Student: An arginine stands out on one helix of this target, with leucines close by. What is the protein, and what are we starting from?

Tutor: It is an anti-anti-sigma factor from Marinobacter, or possibly one domain of it. Every structure and binding effect here is a computer prediction, with nothing measured.

Target: MNSVADFDNDTGCLSFRGELTIYEANAASEHLCQAFASGGLRSVDLGGVTELDTAGLQILLLARRLEVSGSQTVALVNHSEAVREVFELAELEGQP

Starting minibinder: SNFWEEFFEILEEIVKKIKKRAKKLKFHEEEKEENGKVVGYAFILIDEDGIVFQIFASNDEKIVKKAKKIIEEVLKED

Co-folded model of the target and the binder:
């Protein structure tokens, strides 16, 4: 019914929207995995994300580490306020 | 790079950061259900102040078992 994600194969943009929490994490990871496996994933748009918990953060940090077409990595774009707040609180000291 | 290799690396990094900030952690597993169906499996870490961290693992038993092993090994390191 409710889609947590939409992948635009033409642009390579995977858009997450709504809550991205433990209840959505399995579906979100499947969408991310499928988009990555297609070879077309380039970016993840976060403008529609209204809530993010640790599970959601797991997914986004994973996305940011995925390599596509050699050394190019997936870009996280259009951070919503909810996403920015979580990243700021975590003060991402993920070692460099 | 392998999707699941990066997944486990991120999971390990998150658990290490949680452990570094906490003096004491409690750890248990929880199935997450919606409408009578399991939608995911979570590992629940609770620090001394009662702050809860929910670590997503997957619906896949193989992934869950490996994630649990990683979490247990990180938490044993003192």
């Amino acid at each position: 019914m409710n889609s947590v994600a939409d992948f635009d194969n033409d642009t390579g943009c995977l858009s997450f929207r709504g809550e991205l929490t433990i209840y959505e994490a399995n579906a979100a990871s499947e969408h991310l995995c499928q988009a990555f496996a297609s070879g077309g994933l380039r970016s993840v748009d976060l403008g529609g994300v209204t809530e993010l918990d640790t599970a959601g953060l797991q997914i986004l940090l994973l996305a940011r580490r995925l390599e596509v077409s050699g050394s190019q990595t997936v870009a996280l774009v259009n951070h919503s306020e909810a996403v920015r707040e979580v990243f700021e609180l975590a003060e991402l000291e993920g070692q460099p | 790079s392998n999707f699941w290799e990066e997944f486990f690396e991120i999971l390990e990094e998150i658990v290490k950061k949680i452990k570094k900030r906490a003096k004491k952690l409690k750890f248990h597993e929880e199935e997450k259900e919606e409408n009578g169906k399991v939608v995911g499996y979570a590992f629940i870490l609770i620090d001394e102040d009662g702050i809860v961290f929910q670590i997503f693992a997957s619906n896949d038993e193989k992934i869950v078992k490996k994630a649990k092993k990683i979490i247990e090994e990180v938490l044993k390191e003192d």

The arginine is R65. The binder's first helix lies along that part of the target, while its strands face the target's I22 and Y23. Each trial mutates the template, meaning the leading binder at that point.

Student: What does I10P+E34L+A42G do?

Tutor: Predicted affinity falls sharply, and the complex cannot be modelled reliably. Binder I10 lay against the target's Q58, L61 and R65, and A42 against its I22, while E34 grazed its Y23. Proline in a helix and glycine in a strand may both unsettle the fold.

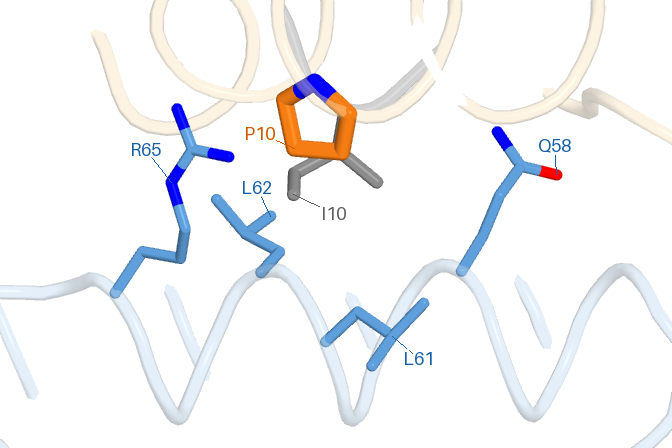
I10P laid onto the earlier pose near Q58, L61, L62 and R65, with the old side chain gray, the new one orange and target residues blue. Throughout, dashed lines are the polar contacts of just the one model drawn; some don't hold up in repeat predictions, and the text doesn't count them.

Student: And E33Y+I55Y?

Tutor: Predicted binding is much weaker. On the binder's third strand, Y55 gains a hydrogen bond to target Q58, while Y33 loses a faint touch on target Y23. These contacts don't explain the drop.

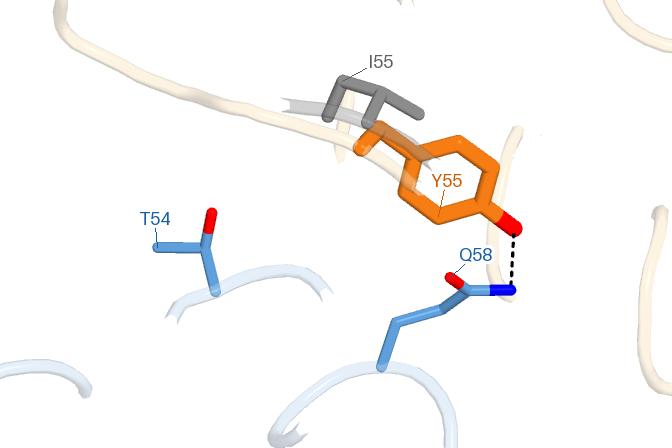
I55Y beside target T54 and Q58.

Student: How does K17W+A42L fare?

Tutor: It is a poorer predicted binder. Helix residue K17 rested on target G94; tryptophan instead meets the target's E93 and Q95, hydrogen-bonding to the E93 backbone. L42 still touches target I22, so the added bulk brings no evident benefit.

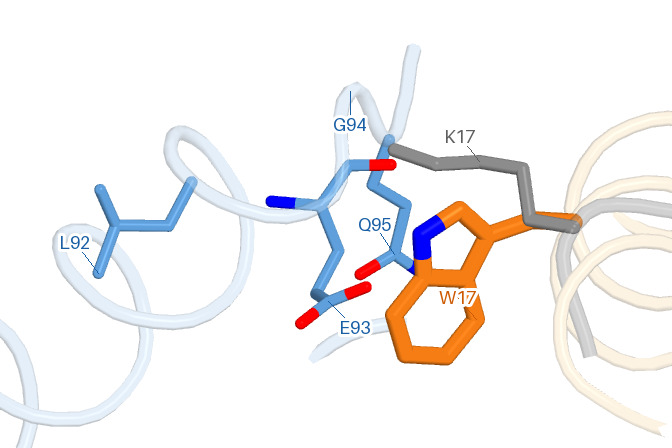
K17W with target L92, E93, G94 and Q95.

Student: What about E9R+K32E?

Tutor: The model finds binding far less likely and offers no trustworthy pose. Binder E9 formed a salt bridge with target R65, which arginine would probably repel. K32 lay on the target's I22 and Y23, where glutamate's shorter chain may fit less well.

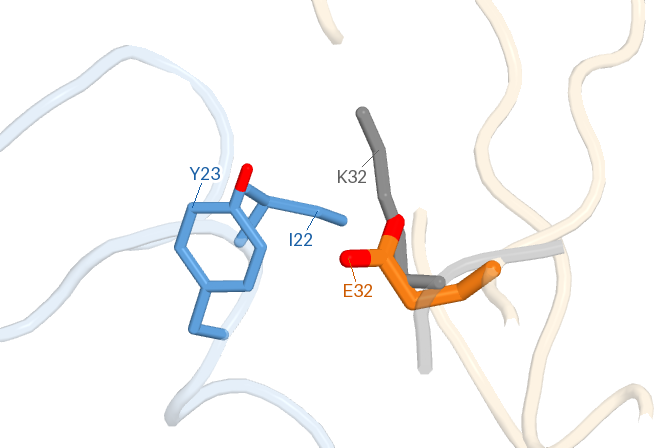
K32E next to target I22 and Y23.

Student: And L11V+K17I+K32H?

Tutor: Predicted affinity falls. Binder I17 leaves target G94 and just brushes A90, H32 only skims the target's I22 and Y23, and V11 stays marginal at target Q58. The lysines' reach may be missed.

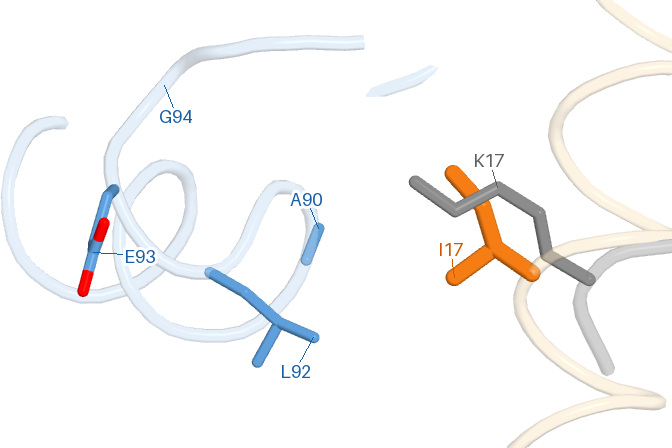
K17I near target A90, L92, E93 and G94.

Student: What comes of F3L+L11A+E13A?

Tutor: A far poorer predicted binder, with no dependable placement. Near the helix's start, F3 filled a hydrophobic patch formed by the target's L32, C33, F36, L62 and L66, and E13 paired with target R65. Shrinking the one and removing the other's charge could both hurt.

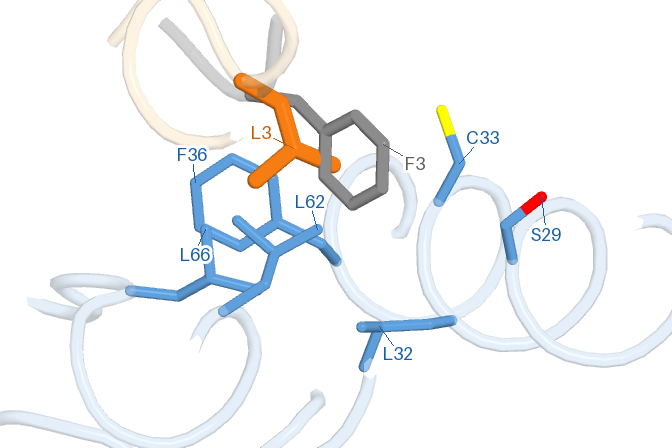
F3L laid onto the earlier pose among target L32, C33, F36, L62 and L66.

Student: How about S1A+F7S+Q54N?

Tutor: Predicted binding weakens greatly, leaving the pose uncertain. Binder F7 covered target L62, Q54 lay against target I22, and S1 hardly reached target E67. Small, polar serine is a plausible problem beside leucine, but it isn't tested alone.

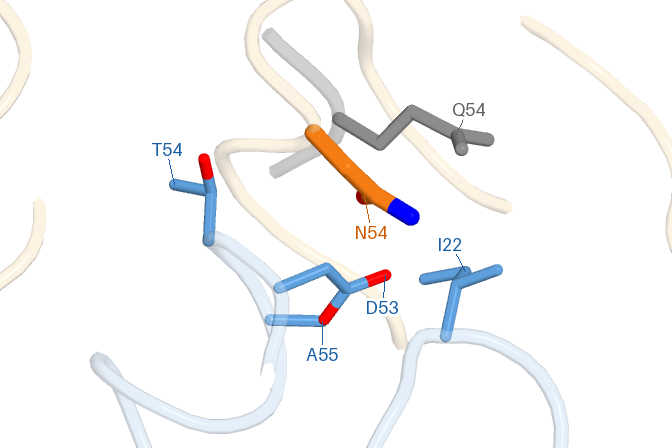
Q54N laid onto the earlier pose near target I22, D53, T54 and A55.

Student: And I10L+F56I?

Tutor: Predicted affinity is about unchanged, so the template stays. Binder L10 keeps the old contacts and adds the target's L62 and P96. On the third strand, I56 gives up the target's N26 and S29 but retains I22, A25, A55, I59 and the backbone hydrogen bond to Q58. Both remain sizeable and hydrophobic, which may be why the pair is tolerated.

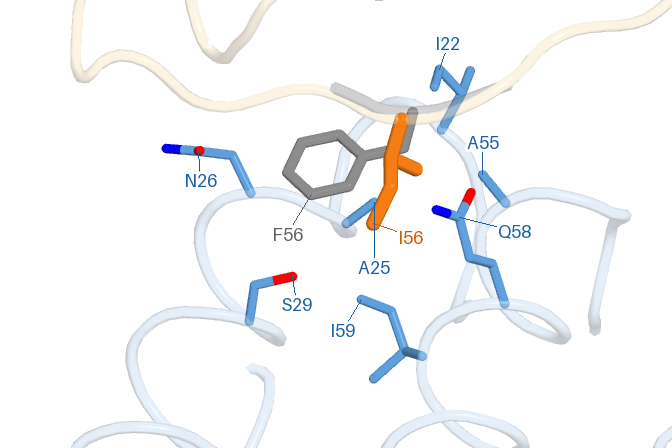
F56I amid target I22, A25, N26, S29, A55, Q58 and I59.

Student: What does F3V+K17E+N59Y give?

Tutor: It is much less likely to bind, by the model, and has no settled pose. Valine probably underfills the patch F3 occupied. The trial also reverses the charge beside target G94 and enlarges a binder loop residue touching target N26, so blame is unclear.

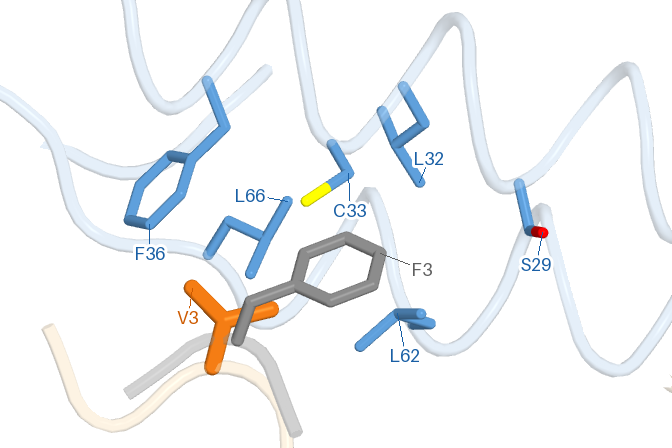
F3V laid onto the earlier pose near target L32, C33, F36, L62 and L66.

Student: And I55V+F56A?

Tutor: Predicted affinity drops steeply, with no credible complex. Binder I55 was only marginally in contact, whereas F56 sat among the target's I22, A25, A55 and I59. Alanine likely leaves that pocket empty.

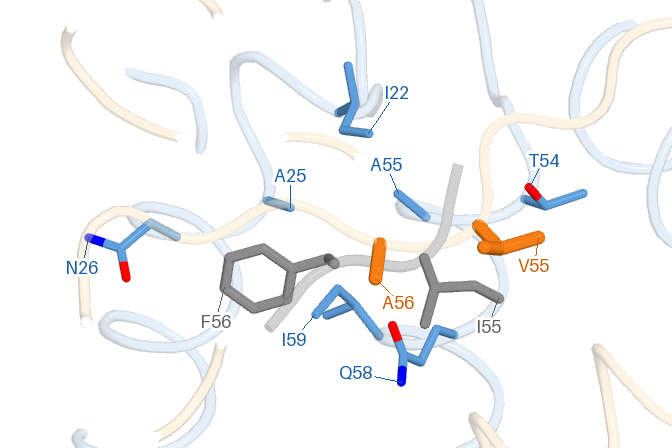
F56A and I55V with target I22, A25, N26, T54, A55, Q58 and I59.

Student: What happens with E6K+L11A+F56M?

Tutor: Predicted binding is far weaker. Binder M56 loses the target's I22, A55 and I59, while A11 remains peripheral. K6 trades the salt bridge with target R65 for contact with L66, and binder E9's bridge disappears too. Poorer pocket filling and positive charge near arginine may both contribute.

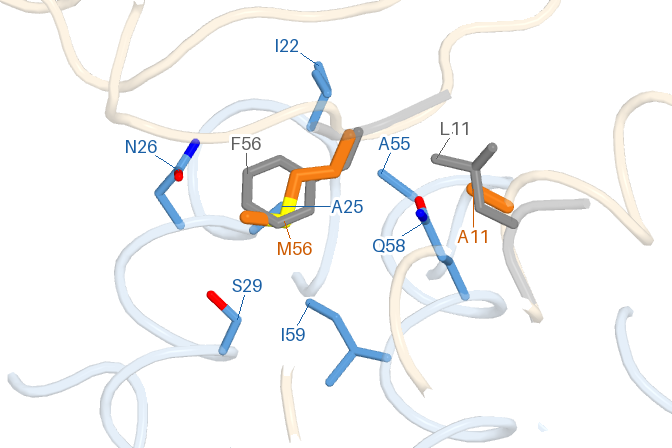
F56M and L11A with target I22, A25, A55, Q58 and I59.

Student: And F3L+K17H?

Tutor: This is a poorer predicted binder. L3 holds the target's C33, L62 and L66 but misses L32 and F36, suggesting that the ring's breadth matters. H17 also leaves target G94, and binder F7 slips off target L62.

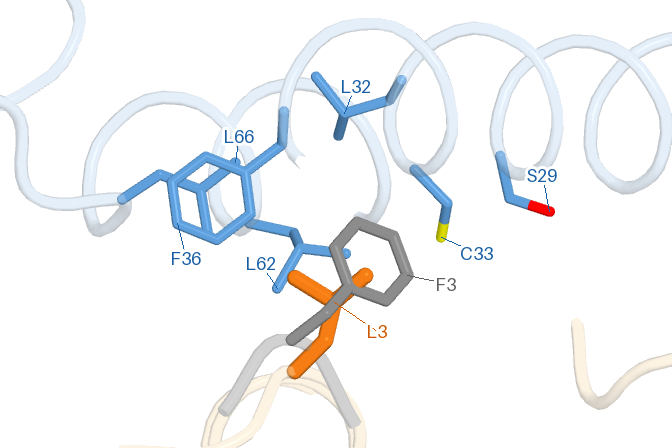
F3L against target L32, C33, F36, L62 and L66.

Student: What of E6A+N59K+I71V?

Tutor: Predicted affinity rises, and this becomes the template. Binder A6 rests against target R65 without the salt bridge, so that bridge appears dispensable. K59 keeps the backbone hydrogen bond to target N26, and V71, on the second helix, has no lasting target contact. The contacts don't reveal which mutation helps.

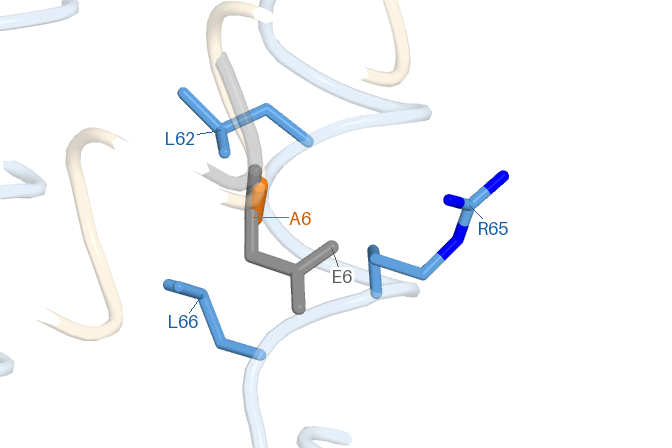
E6A beside target L62, R65 and L66.

Student: How does L11F+K17R+F56I turn out?

Tutor: Binding becomes far less likely in the model, and the pose is unreliable. F56I was tolerated earlier, though with a different partner mutation and template. That points tentatively to the bulkier F11 near target Q58, or to R17 replacing a lysine lying on the target's G94 and Q95.

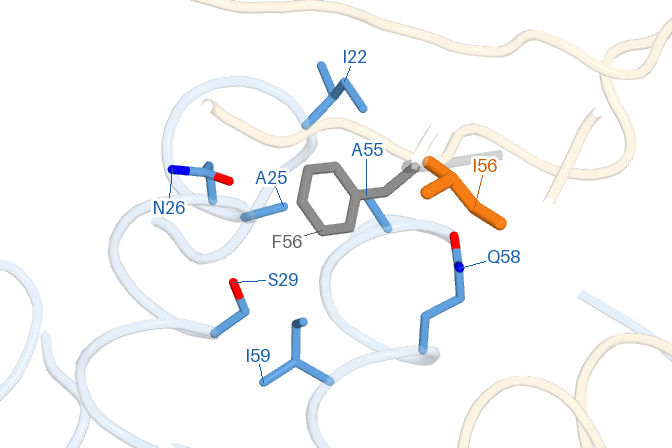
F56I laid onto the earlier pose near target I22, A25, A55, Q58 and I59.

Student: And K32I+E33Q?

Tutor: It is a better predicted binder and takes over as the template. On the first strand, K32 had come to touch only target I22; isoleucine covers Y23 as well. A branched hydrophobic side chain plausibly suits both that pair and the strand. Binder Q33 still just grazes Y23, but its lost charge could also matter.

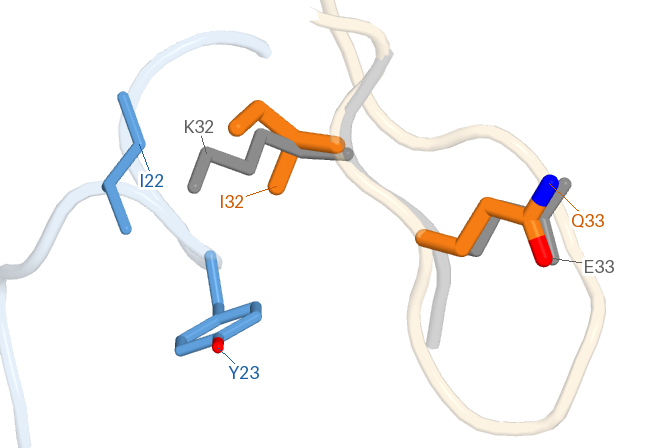
K32I and E33Q beside target I22 and Y23.

Student: What does E9P+L11H+V39L do?

Tutor: Predicted affinity falls a long way. Binder H11 hydrogen-bonds to target Q58 and L39 settles against target Y23. However, P9 loses the R65 salt bridge and probably distorts the helix, where K17 loses its hydrogen bond to the backbone of target G94.

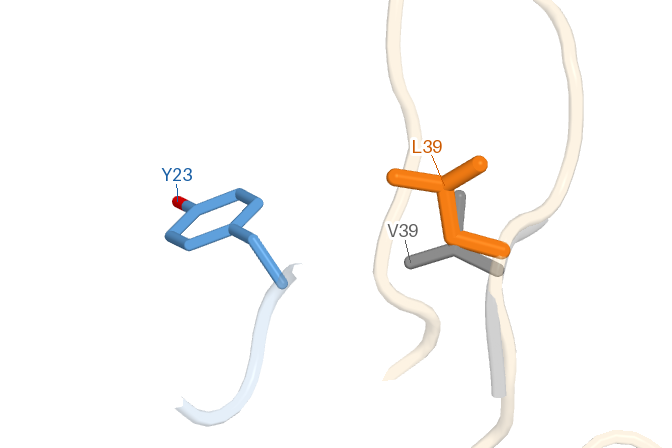
V39L next to target Y23.

Student: And I10A+V15A?

Tutor: Predicted binding is much weaker. Binder A10 scarcely reaches the target's L61 and R65, the pose shifts, and K17 leaves the target's G94, Q95 and P96. V15 had no stable target contact, but may support the fold.

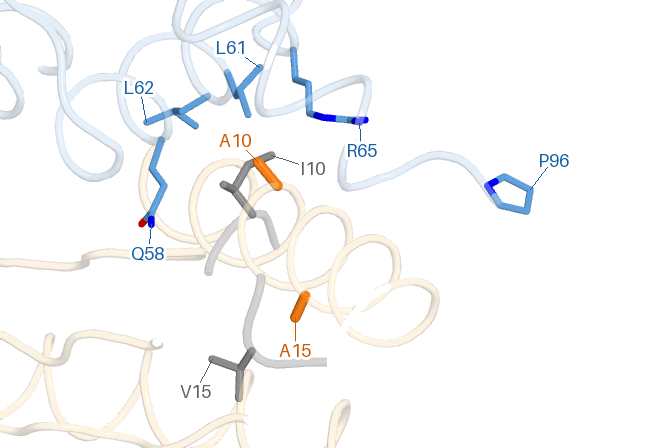
I10A and V15A with target Q58, L61, L62, R65 and P96.

Student: How about N2S+I51E+Q54P?

Tutor: It makes a far poorer predicted binder. P54 touches the target's I22 and D53 and forms a backbone hydrogen bond with its A55, yet the binder moves and K17 loses target G94. S2 stays marginal and E51 has no regular target contact. Proline and a new charge may disturb the third strand.

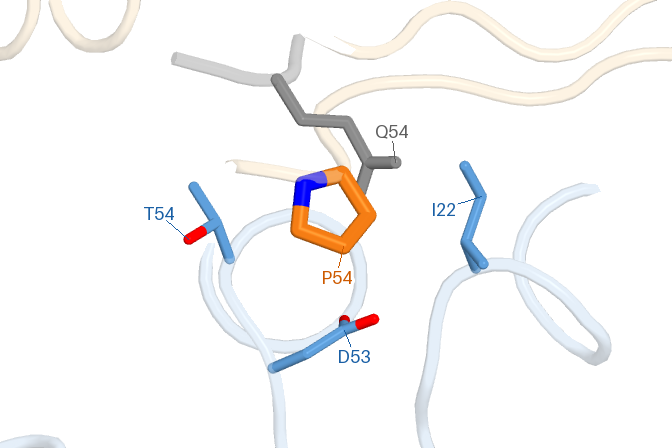
Q54P near target I22, D53 and T54.

Student: And I10K+I55N?

Tutor: The model rates binding far less likely and cannot place the binder with confidence. Lysine would put positive charge by the target's L61 and R65, where isoleucine fitted. Asparagine at binder position 55, only lightly touching target Q58 before, may weaken the strand.

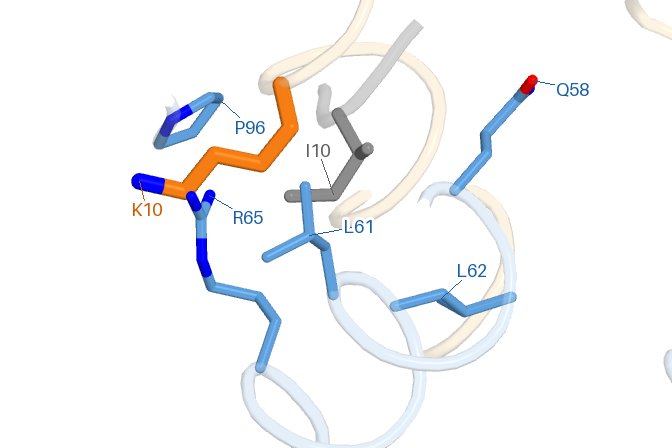
I10K laid onto the earlier pose near target Q58, L61, L62, R65 and P96.

Student: Which design leads overall?

Tutor: The one carrying E6A+K32I+E33Q+N59K+I71V, a far better predicted binder than the start, with a confidently modelled interface.

Final sequence: SNFWEAFFEILEEIVKKIKKRAKKLKFHEEEIQENGKVVGYAFILIDEDGIVFQIFASKDEKIVKKAKKIVEEVLKED

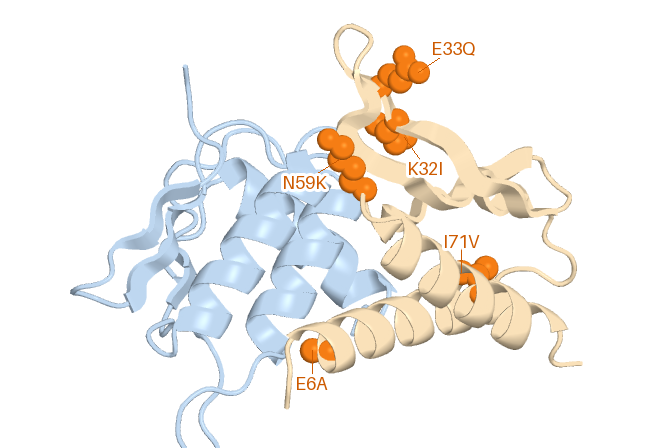
The final complex, with the target pale blue, the binder pale orange and the side chains that differ from the start as orange spheres.

Student: So what does this target want?

Tutor: Mutations always come in groups here, so each preference is an inference. The predictions favor an aromatic ring at binder position 3 for the target's L32, F36 and L62 patch, with F7 alongside. They favor isoleucine or leucine at 10 against target L61, phenylalanine or perhaps isoleucine at 56 in the target's I22, A55 and I59 pocket, and isoleucine at 32 over its I22 and Y23.

They also favor keeping binder E9 and E13 for target R65, and K17 for the loop around target G94, while position 6 can be small and uncharged. They argue against making the hydrophobic anchors small, placing positive charge next to R65, or putting proline into the binder's helix or strands. An added hydrogen bond alone is no assurance of stronger predicted binding.